# Designing a nanobody against a phage portal protein

The target was a portal protein from an unclassified member of the Caudoviricetes, possibly a single domain of it.

Target sequence: MANNLLDCVKQVYSNMSTPLNIYRAKVLSTSPIKCECLHNRKLVLSGNIIDVPKHIESISEGDTIYLMPYDDGQRYFMLGILGG

Starting nanobody, numbered sequentially rather than by an antibody scheme: QVQLQESGGGLVQAGGSLRLSCAASERTSSLPVIGWFRQGPGKEREFAAAIGSFRGSTYYADSVKGRFTISRDNDKNTVYLQMNSLKPDDTAVYYCAASSLFLPSGGFSPDNFDYWGQGTQVTVSS

Modelled complex:
Amino acid sequence: MANNLLDCVKQVYSNMSTPLNIYRAKVLSTSPIKCECLHNRKLVLSGNIIDVPKHIESISEGDTIYLMPYDDGQRYFMLGILGG
Amino acid sequence: QVQLQESGGGLVQAGGSLRLSCAASERTSSLPVIGWFRQGPGKEREFAAAIGSFRGSTYYADSVKGRFTISRDNDKNTVYLQMNSLKPDDTAVYYCAASSLFLPSGGFSPDNFDYWGQGTQVTVSS
């Protein structure tokens, strides 16, 4: 049994089978949203699998967005838009 | 660098079965997607089956659904492709492949896979 929170976190982390991945993507269109993964430009993601949180009010063509895959890559959560 | 090595190919009669194995140099659970592609004579390399690392979700090309089963043995760092009810059209070089990215349905094209094995020949005689 773990004796403190730090030990529990270390045990969970050491048992992770897949590291966390955050993808950068460029928005190609917005209606419907399409984007291409910057690591692999052949990977194009369509908006119906991209969860956009309420606080992200608008997305523009050419924006760089950050996506986190889940459900073995069948869905993606949008973390944010690169500022600037 | 991930190294992948296939085994289990060979000659089999139509209706028969083969099991392909793919041994990986790293834990298969740390590779977001591992799968199998095949290239028949005069054809392009095409997706056959894949397995995801997080939930173990399995994906199959329509041409092999119901006949092929992909599975993983994490203790042996090996992914298997069980091929049943084989047809002459299944004759191909079978390649194990892995991606460093999670991929959506429809994203299982050869261009999205970073690591490839040497291939193993499967020949199905009528």
């Amino acid at each position: 049994m773990a004796n403190n929170l730090l030990d529990c976190v270390k045990q969970v982390y050491s048992n992770m089978s897949t590291p966390l991945n955050i993808y950068r993507a460029k928005v190609l269109s917005t209606s419907p949203i399409k984007c291409e993964c910057l690591h692999n430009r052949k990977l194009v993601l369509s908006g119906n699998i991209i969860d956009v949180p309420k606080h992200i009010e608008s997305i523009s063509e050419g924006d760089t967005i950050y996506l986190m895959p889940y459900d073995d890559g069948q869905r993606y959560f949008m973390l944010g838009i690169l500022g600037g | 660098q991930v190294q992948l090595q296939e085994s289990g190919g060979g000659l089999v009669q139509a209706g028969g079965s083969l099991r392909l194995s793919c041994a990986a140099s790293e834990r298969t659970s740390s590779l977001p997607v591992i799968g199998w592609f095949r290239q028949g004579p005069g054809k392009e390399r095409e997706f056959a089956a894949a397995i995801g690392s997080f939930r173990g979700s399995t994906y199959y090309a329509d041409s092999v659904k119901g006949r092929f089963t992909i599975s993983r043995d994490n203790d042996k760092n090996t992914v298997y492709l069980q091929m049943n009810s084989l047809k002459p059209d299944d004759t191909a070089v079978y390649y194990c492949a892995a991606s460093s990215l999670f991929l959506p349905s429809g994203g299982f094209s050869p261009d999205n896979f970073d690591y490839w094995g040497q291939g193993t020949q499967v020949t199905v005689s009528s």

All structures, and all judgments that a change raised, lowered or preserved binding, came from computation rather than measurement.

## The CDR2 and CDR3 loops

The first step combined the binder mutations Ser57→Tyr in CDR2 and Pro104→Val in CDR3. Neither original residue had assignable contacts, because the starting design could not be placed reliably on the target. According to the model, the pair likely diminished binding. The variant had no dependable placement either, so no contact explained the loss, and the starting design remained the incumbent, the best design so far.

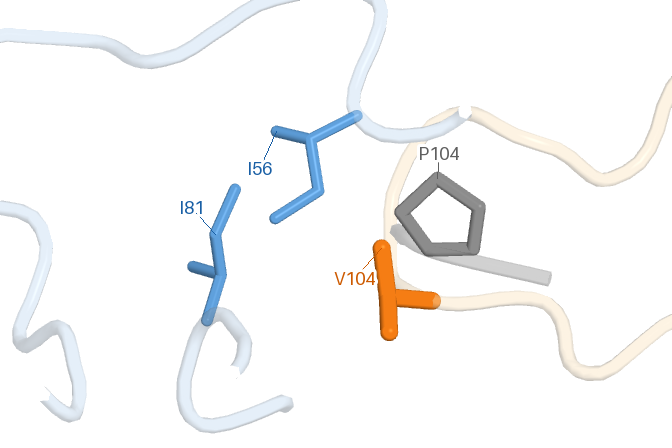
Pro104→Val near target Ile56 and Ile81, with the old binder laid onto the new pose, the old side chain gray, the new one orange and target residues blue. Throughout, dashed lines are the polar contacts of just the one model drawn; the text goes by what most predictions agree on, which may be fewer bonds.

The second step tried Phe54→Arg in CDR2 and Ser105→Asp in CDR3, whose original contacts were also unknown. This binder was predicted to roughly match the incumbent and was not kept. With its position still uncertain, it revealed little about either new charge.

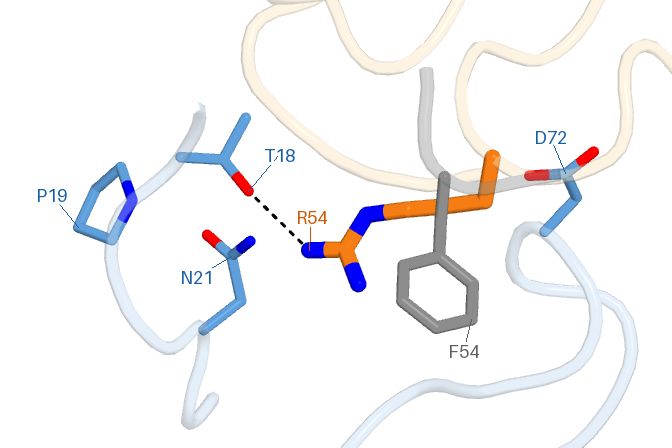
Phe54→Arg with target Thr18, Pro19, Asn21 and Asp72.

Next came Gly52→Arg in CDR2 and Leu101→Ala in CDR3, again at positions without known partners. The computed change in binding was a decrease, and the pair was dropped. One side chain had grown and the other had shrunk, but without a credible complex neither could be blamed.

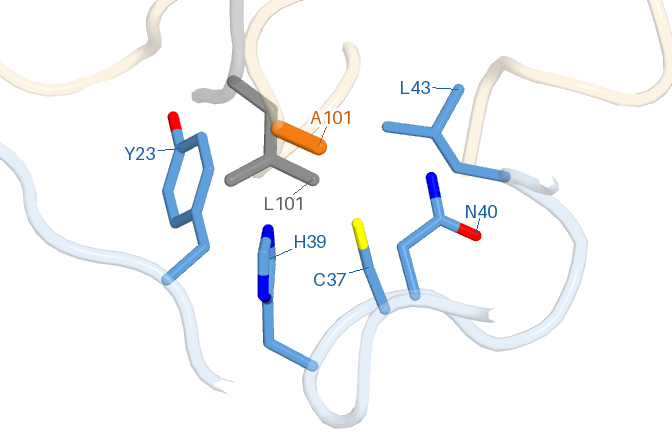
Leu101→Ala with target Tyr23, His39, Asn40 and Leu43.

The fourth step altered the same unplaced binder by Gly52→Asn and Ser105→Gly. Its predicted grip loosened, and the incumbent stood. Removing one glycine and adding another may have changed the shapes available to both loops, though no trustworthy structure emerged to show it.

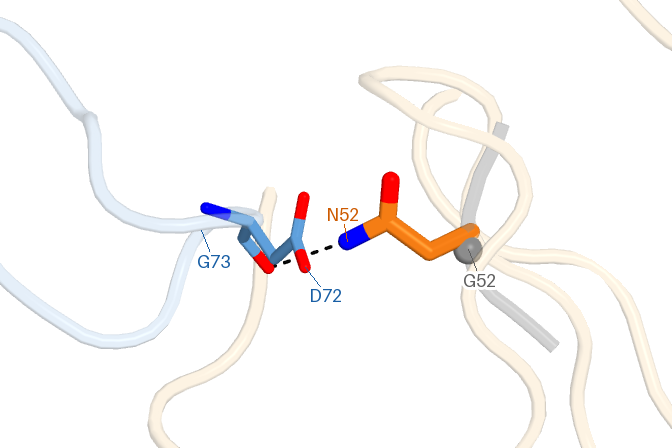
Gly52→Asn with target Asp72 and Gly73.

The fifth step made Leu101→Tyr and Leu103→Met, replacing two CDR3 leucines that had no established contacts. With these mutations, predicted affinity climbed sharply, and the variant became the incumbent. It also settled into a well-defined position. Binder Tyr101 packed against the target's Tyr23 and His39, while binder Met103 lay against target Leu43 and made a backbone hydrogen bond to target Gln74. An aromatic ring plausibly suited the two target rings better than leucine had, and flexible methionine could adapt to a hydrophobic neighbor. The credit belonged to the pair.

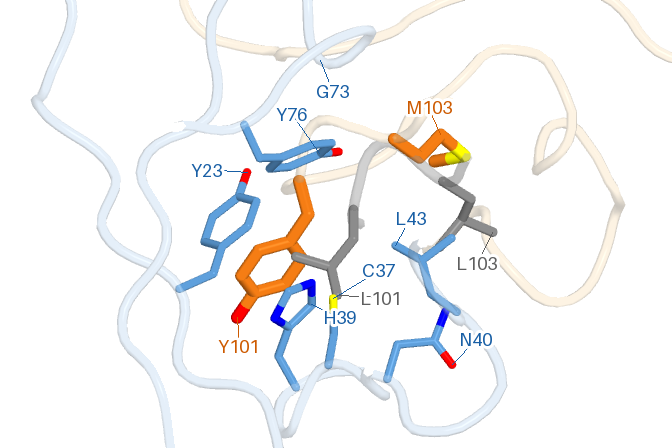
Leu101→Tyr and Leu103→Met with target Tyr23, His39, Leu43 and Tyr76.

The sixth step introduced Phe102→Ile and Ser105→Pro. Binder Phe102 had rested against the target's Pro69, Asp72 and Gly73, with a backbone hydrogen bond to its Tyr23, and binder Ser105 had made a backbone hydrogen bond to target Gln74. The pair greatly weakened the modelled interaction and was rejected. The binder could no longer be placed with confidence. Isoleucine lacks phenylalanine's flat face, and proline both constrains the backbone and removes its amide hydrogen, so either could have disrupted CDR3.

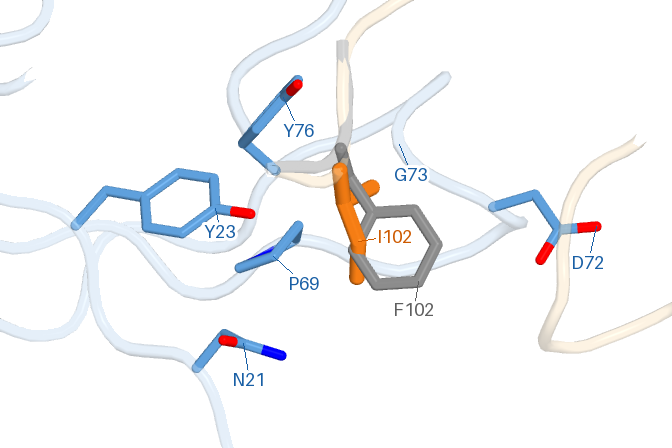
Phe102→Ile, laid onto the earlier pose, with target Tyr23, Pro69, Asp72 and Gly73.

## Around the target's Asp71 and Asp72

The seventh step made Arg55→His and Ser57→Arg in CDR2. Binder Arg55 had packed against both target aspartates, forming a salt bridge with Asp71 and a backbone hydrogen bond to Asp72. Binder Ser57 had nestled against that Asp72, hydrogen-bonding through both backbone and side chain. The model indicated that binding likely declined, so the incumbent stayed.

In the variant, His55 kept the packing and backbone bond, while the salt bridge passed to Arg57. The latter retained serine's backbone bond but lost its other contacts. Elsewhere, binder Phe54 and Phe102 gained packing against target Thr18 and Tyr23, respectively. Relocating the charge apparently did not make up for losing the small hydroxyl's fit, although histidine may also have contributed.

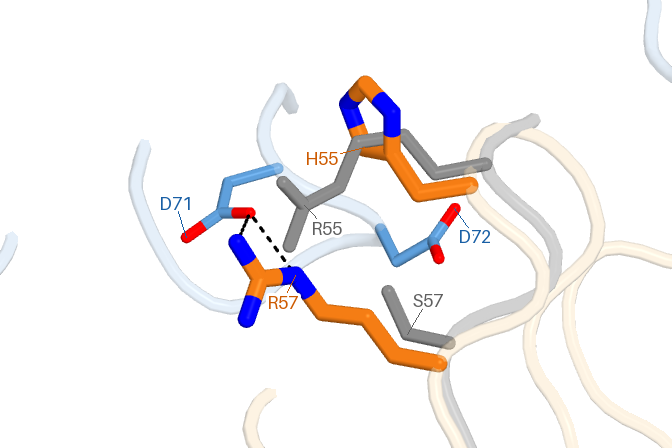
Arg55→His and Ser57→Arg with target Asp71 and Asp72.

The eighth step combined Phe54→Met with Arg55→Lys. Binder Phe54 had offered only a backbone hydrogen bond to target Asp72, while Arg55 made the contacts just described. The new binder was predicted to outbind the incumbent and replaced it.

Met54 kept the backbone bond and added packing against the target's Pro69, Tyr70 and Asp72. Lys55 gave up arginine's packing but preserved its salt bridge and backbone bond, and binder Ser53 gained a backbone bond to the same Asp72. Methionine probably reached a surface that the rigid ring had missed while lysine maintained the charge pairing, but their contributions were not separated.

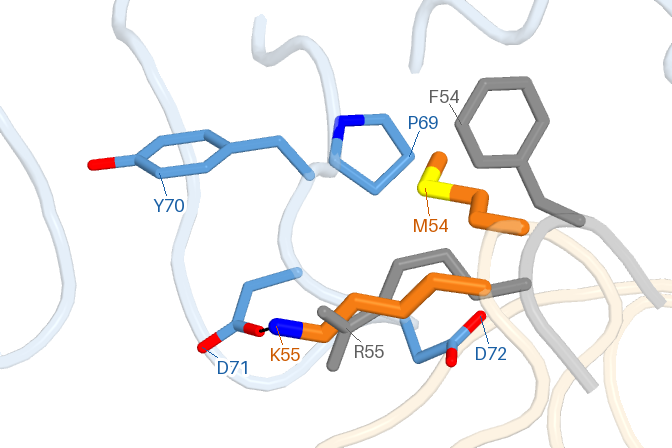
Phe54→Met and Arg55→Lys with target Pro69, Tyr70, Asp71 and Asp72.

## The rim and center of the interface

The ninth step made Ser30→Leu in CDR1 and Asn112→Asp in CDR3. Binder Ser30 had only grazed target Ser17, whereas binder Asn112 had hydrogen-bonded to target Asn40. Computed binding fell steeply, and the pair was discarded. No reliable complex remained. Leucine may have crowded the rim, or aspartate, whose side chain cannot donate a hydrogen bond, may have been a poor substitute for the amide.

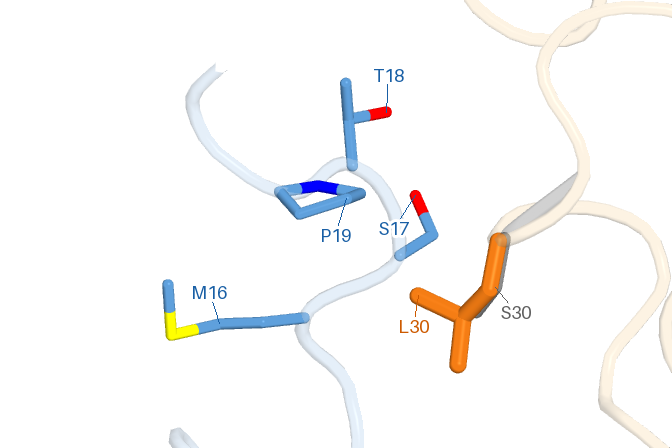
Ser30→Leu, laid onto the earlier pose, with target Met16, Ser17, Thr18 and Pro19.

The tenth step altered the binder by Gly56→Ala and Phe102→Tyr. Gly56 had made a backbone hydrogen bond to target Asp72. Phe102 had packed against the target's Asn21, Pro69, Asp72 and Gly73, with a backbone bond to its Tyr23. The predicted grip stayed about as it was, and the incumbent was retained.

Both backbone bonds survived. Tyr102 exchanged the Asn21 contact for packing and a hydrogen bond with target Thr18, keeping the rest. This suggested that the shared aromatic ring did the useful work and that an extra hydrogen bond need not bring a net gain.

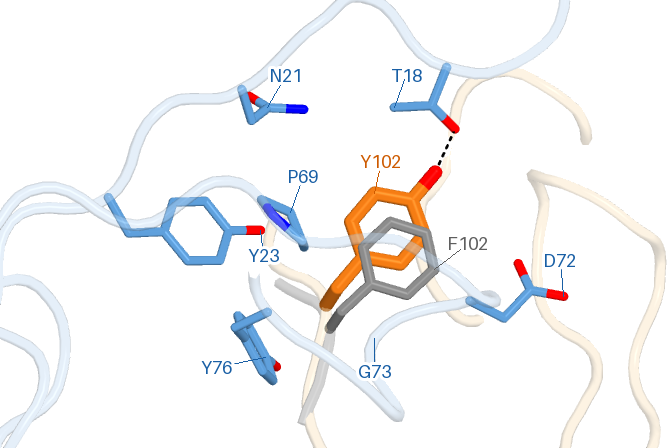
Phe102→Tyr with target Thr18, Asn21, Tyr23, Pro69, Asp72 and Gly73.

The eleventh step paired Ser30→Asn with Pro104→Met. Binder Ser30 had brushed target Ser17, while binder Pro104 had sat against the target's Leu45, Ile49 and Tyr76. Predicted affinity dropped heavily, and neither mutation was kept. The binder lost its defined position. Methionine is hydrophobic too, so proline's compact shape and backbone restraint may have mattered. However, both replacements of Ser30 had now accompanied large losses, leaving it a suspect as well.

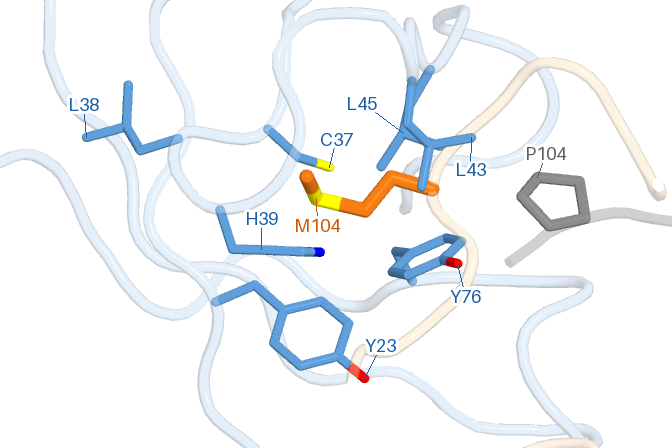
Pro104→Met, laid onto the earlier pose, with target Leu43, Leu45 and Tyr76.

The twelfth step made Gly52→Ala and Tyr101→Arg. Binder Gly52 had lightly touched target Asp72, and binder Tyr101 had packed against the target's Tyr23 and His39. The modelled interaction weakened greatly, and the incumbent stood. The variant had no dependable placement. Arginine may have been unable to reproduce the ring's packing, or even a methyl group at position 52 may have disturbed CDR2.

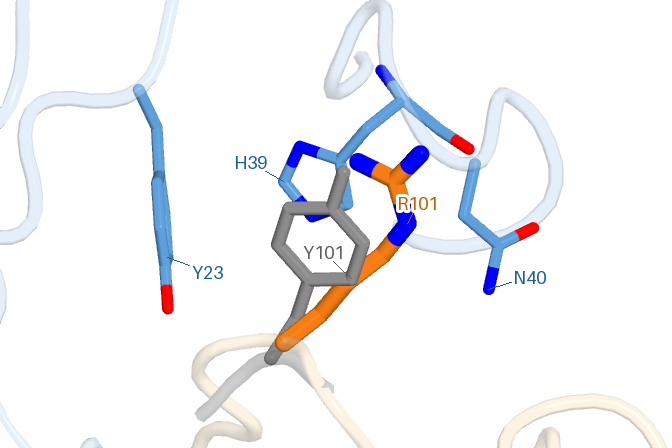
Tyr101→Arg, laid onto the earlier pose, with target Tyr23, His39 and Asn40.

The thirteenth step restored two starting residues through Met54→Phe and Tyr101→Leu. Methionine had covered the target's Pro69, Tyr70 and Asp72, and tyrosine its Tyr23 and His39. By the model's account, binding likely diminished a great deal, and the reversions were rejected. The complex again became uncertain. Because Phe54 had been compatible with a well-defined interface after the fifth step, the loss of binder Tyr101 was the likelier cause.

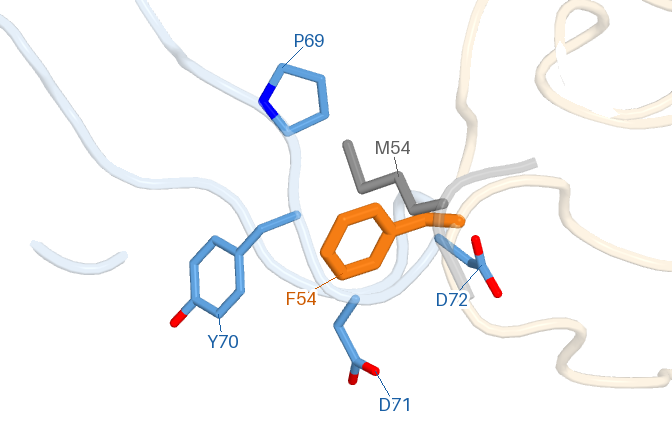
Met54→Phe with target Pro69, Tyr70, Asp71 and Asp72.

## The binder's CDR2 turn and CDR3 flank

The fourteenth step introduced Gly56→Asp and Gly107→Ala. Binder Gly56 had made its backbone hydrogen bond to target Asp72, and binder Gly107 had no consistent partner. This binder was predicted to outperform the incumbent and took its place.

Asp56 kept the backbone bond, Ala107 just reached target Leu43, and binder Pro104 lost its packing against target Ile49. These contacts did not explain the gain, particularly with a new negative charge near an acidic loop. Replacing glycines may have reduced loop flexibility, although the earlier pair containing Gly56→Ala had shown no benefit.

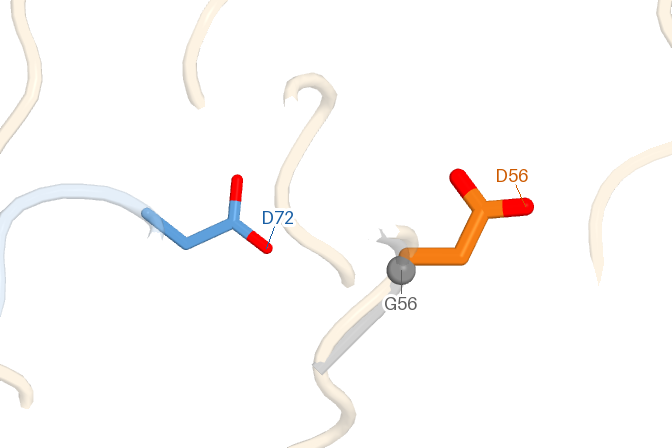
Gly56→Asp with target Asp72.

The fifteenth step combined Ser29→Ile in CDR1 with Pro104→Asp. Binder Ser29 had made glancing contact with target Thr18, while Pro104 had packed against the target's Leu45 and Tyr76. The computed change was a large decrease in binding, and the pair was dropped. No convincing placement survived. Pressing a carboxylate against a hydrophobic patch would probably be costly, though the bulkier isoleucine could not be cleared.

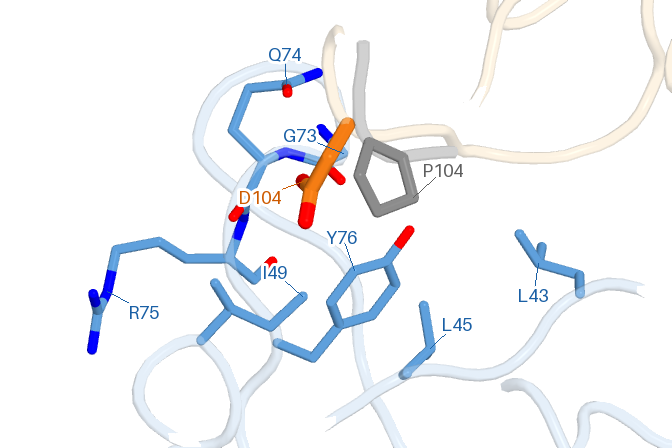
Pro104→Asp, laid onto the earlier pose, with target Leu43, Leu45, Ile49 and Tyr76.

The sixteenth step altered the binder by Met54→Lys and Tyr101→Asn. The old side chains had packed against the target's Pro69, Tyr70 and Asp72, and against its Tyr23 and His39, respectively. The predicted grip loosened drastically, and the incumbent remained. The variant could not be positioned reliably. Both mutations put polar groups at packing sites, and the nearby target aspartates apparently did not let lysine rescue the pair.

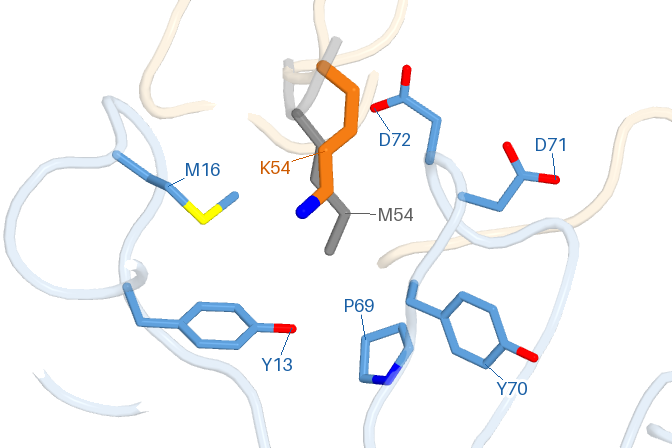
Met54→Lys, laid onto the earlier pose, with target Pro69, Tyr70, Asp71 and Asp72.

## The complete interface

The best design came from the fourteenth step and carried Phe54→Met, Arg55→Lys, Gly56→Asp, Leu101→Tyr, Leu103→Met and Gly107→Ala. It was predicted to bind far better than the starting nanobody, through a confidently modelled interface.

Final sequence: QVQLQESGGGLVQAGGSLRLSCAASERTSSLPVIGWFRQGPGKEREFAAAIGSMKDSTYYADSVKGRFTISRDNDKNTVYLQMNSLKPDDTAVYYCAASSYFMPSGAFSPDNFDYWGQGTQVTVSS

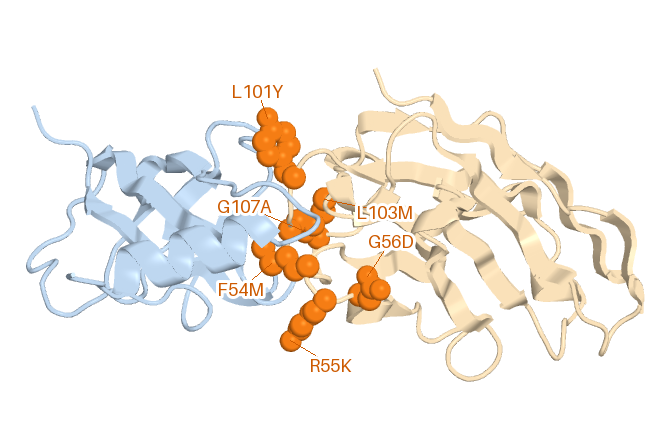
The final complex, with the target pale blue, the binder pale orange and side chains that differ from the start shown as orange spheres.

In CDR3, the predictions favored shaped, largely hydrophobic side chains: Tyr101 against the target's Tyr23 and His39, phenylalanine or tyrosine at 102 over its Pro69, Asp72 and Gly73, Met103 against its Leu43, and Pro104 against its Leu45 and Tyr76. Backbone hydrogen bonds tied binder residue 102 to target Tyr23, and residues 103 and 105 to target Gln74.

In CDR2, they favored a loop in which residues 53 through 57 all made backbone hydrogen bonds to target Asp72. The preferred side chains were flexible, nonpolar Met54, positive Lys55 opposite target Asp71, and small, hydrogen-bonding Ser57. Binder Tyr59, Asp111 and Asn112 added polar contacts with the target's Gln74, Lys42 and Asn40, respectively.

The predictions argued against losing the ring at binder position 101 or 102, replacing Pro104 or Gly52, putting proline at 105 or lysine at 54, moving the positive charge from 55 to 57, making 112 acidic, or enlarging the CDR1 serines at 29 and 30. Since every mutation had a partner, these cautions were inferences, best supported at position 101, where no design lacking tyrosine achieved a reliable placement.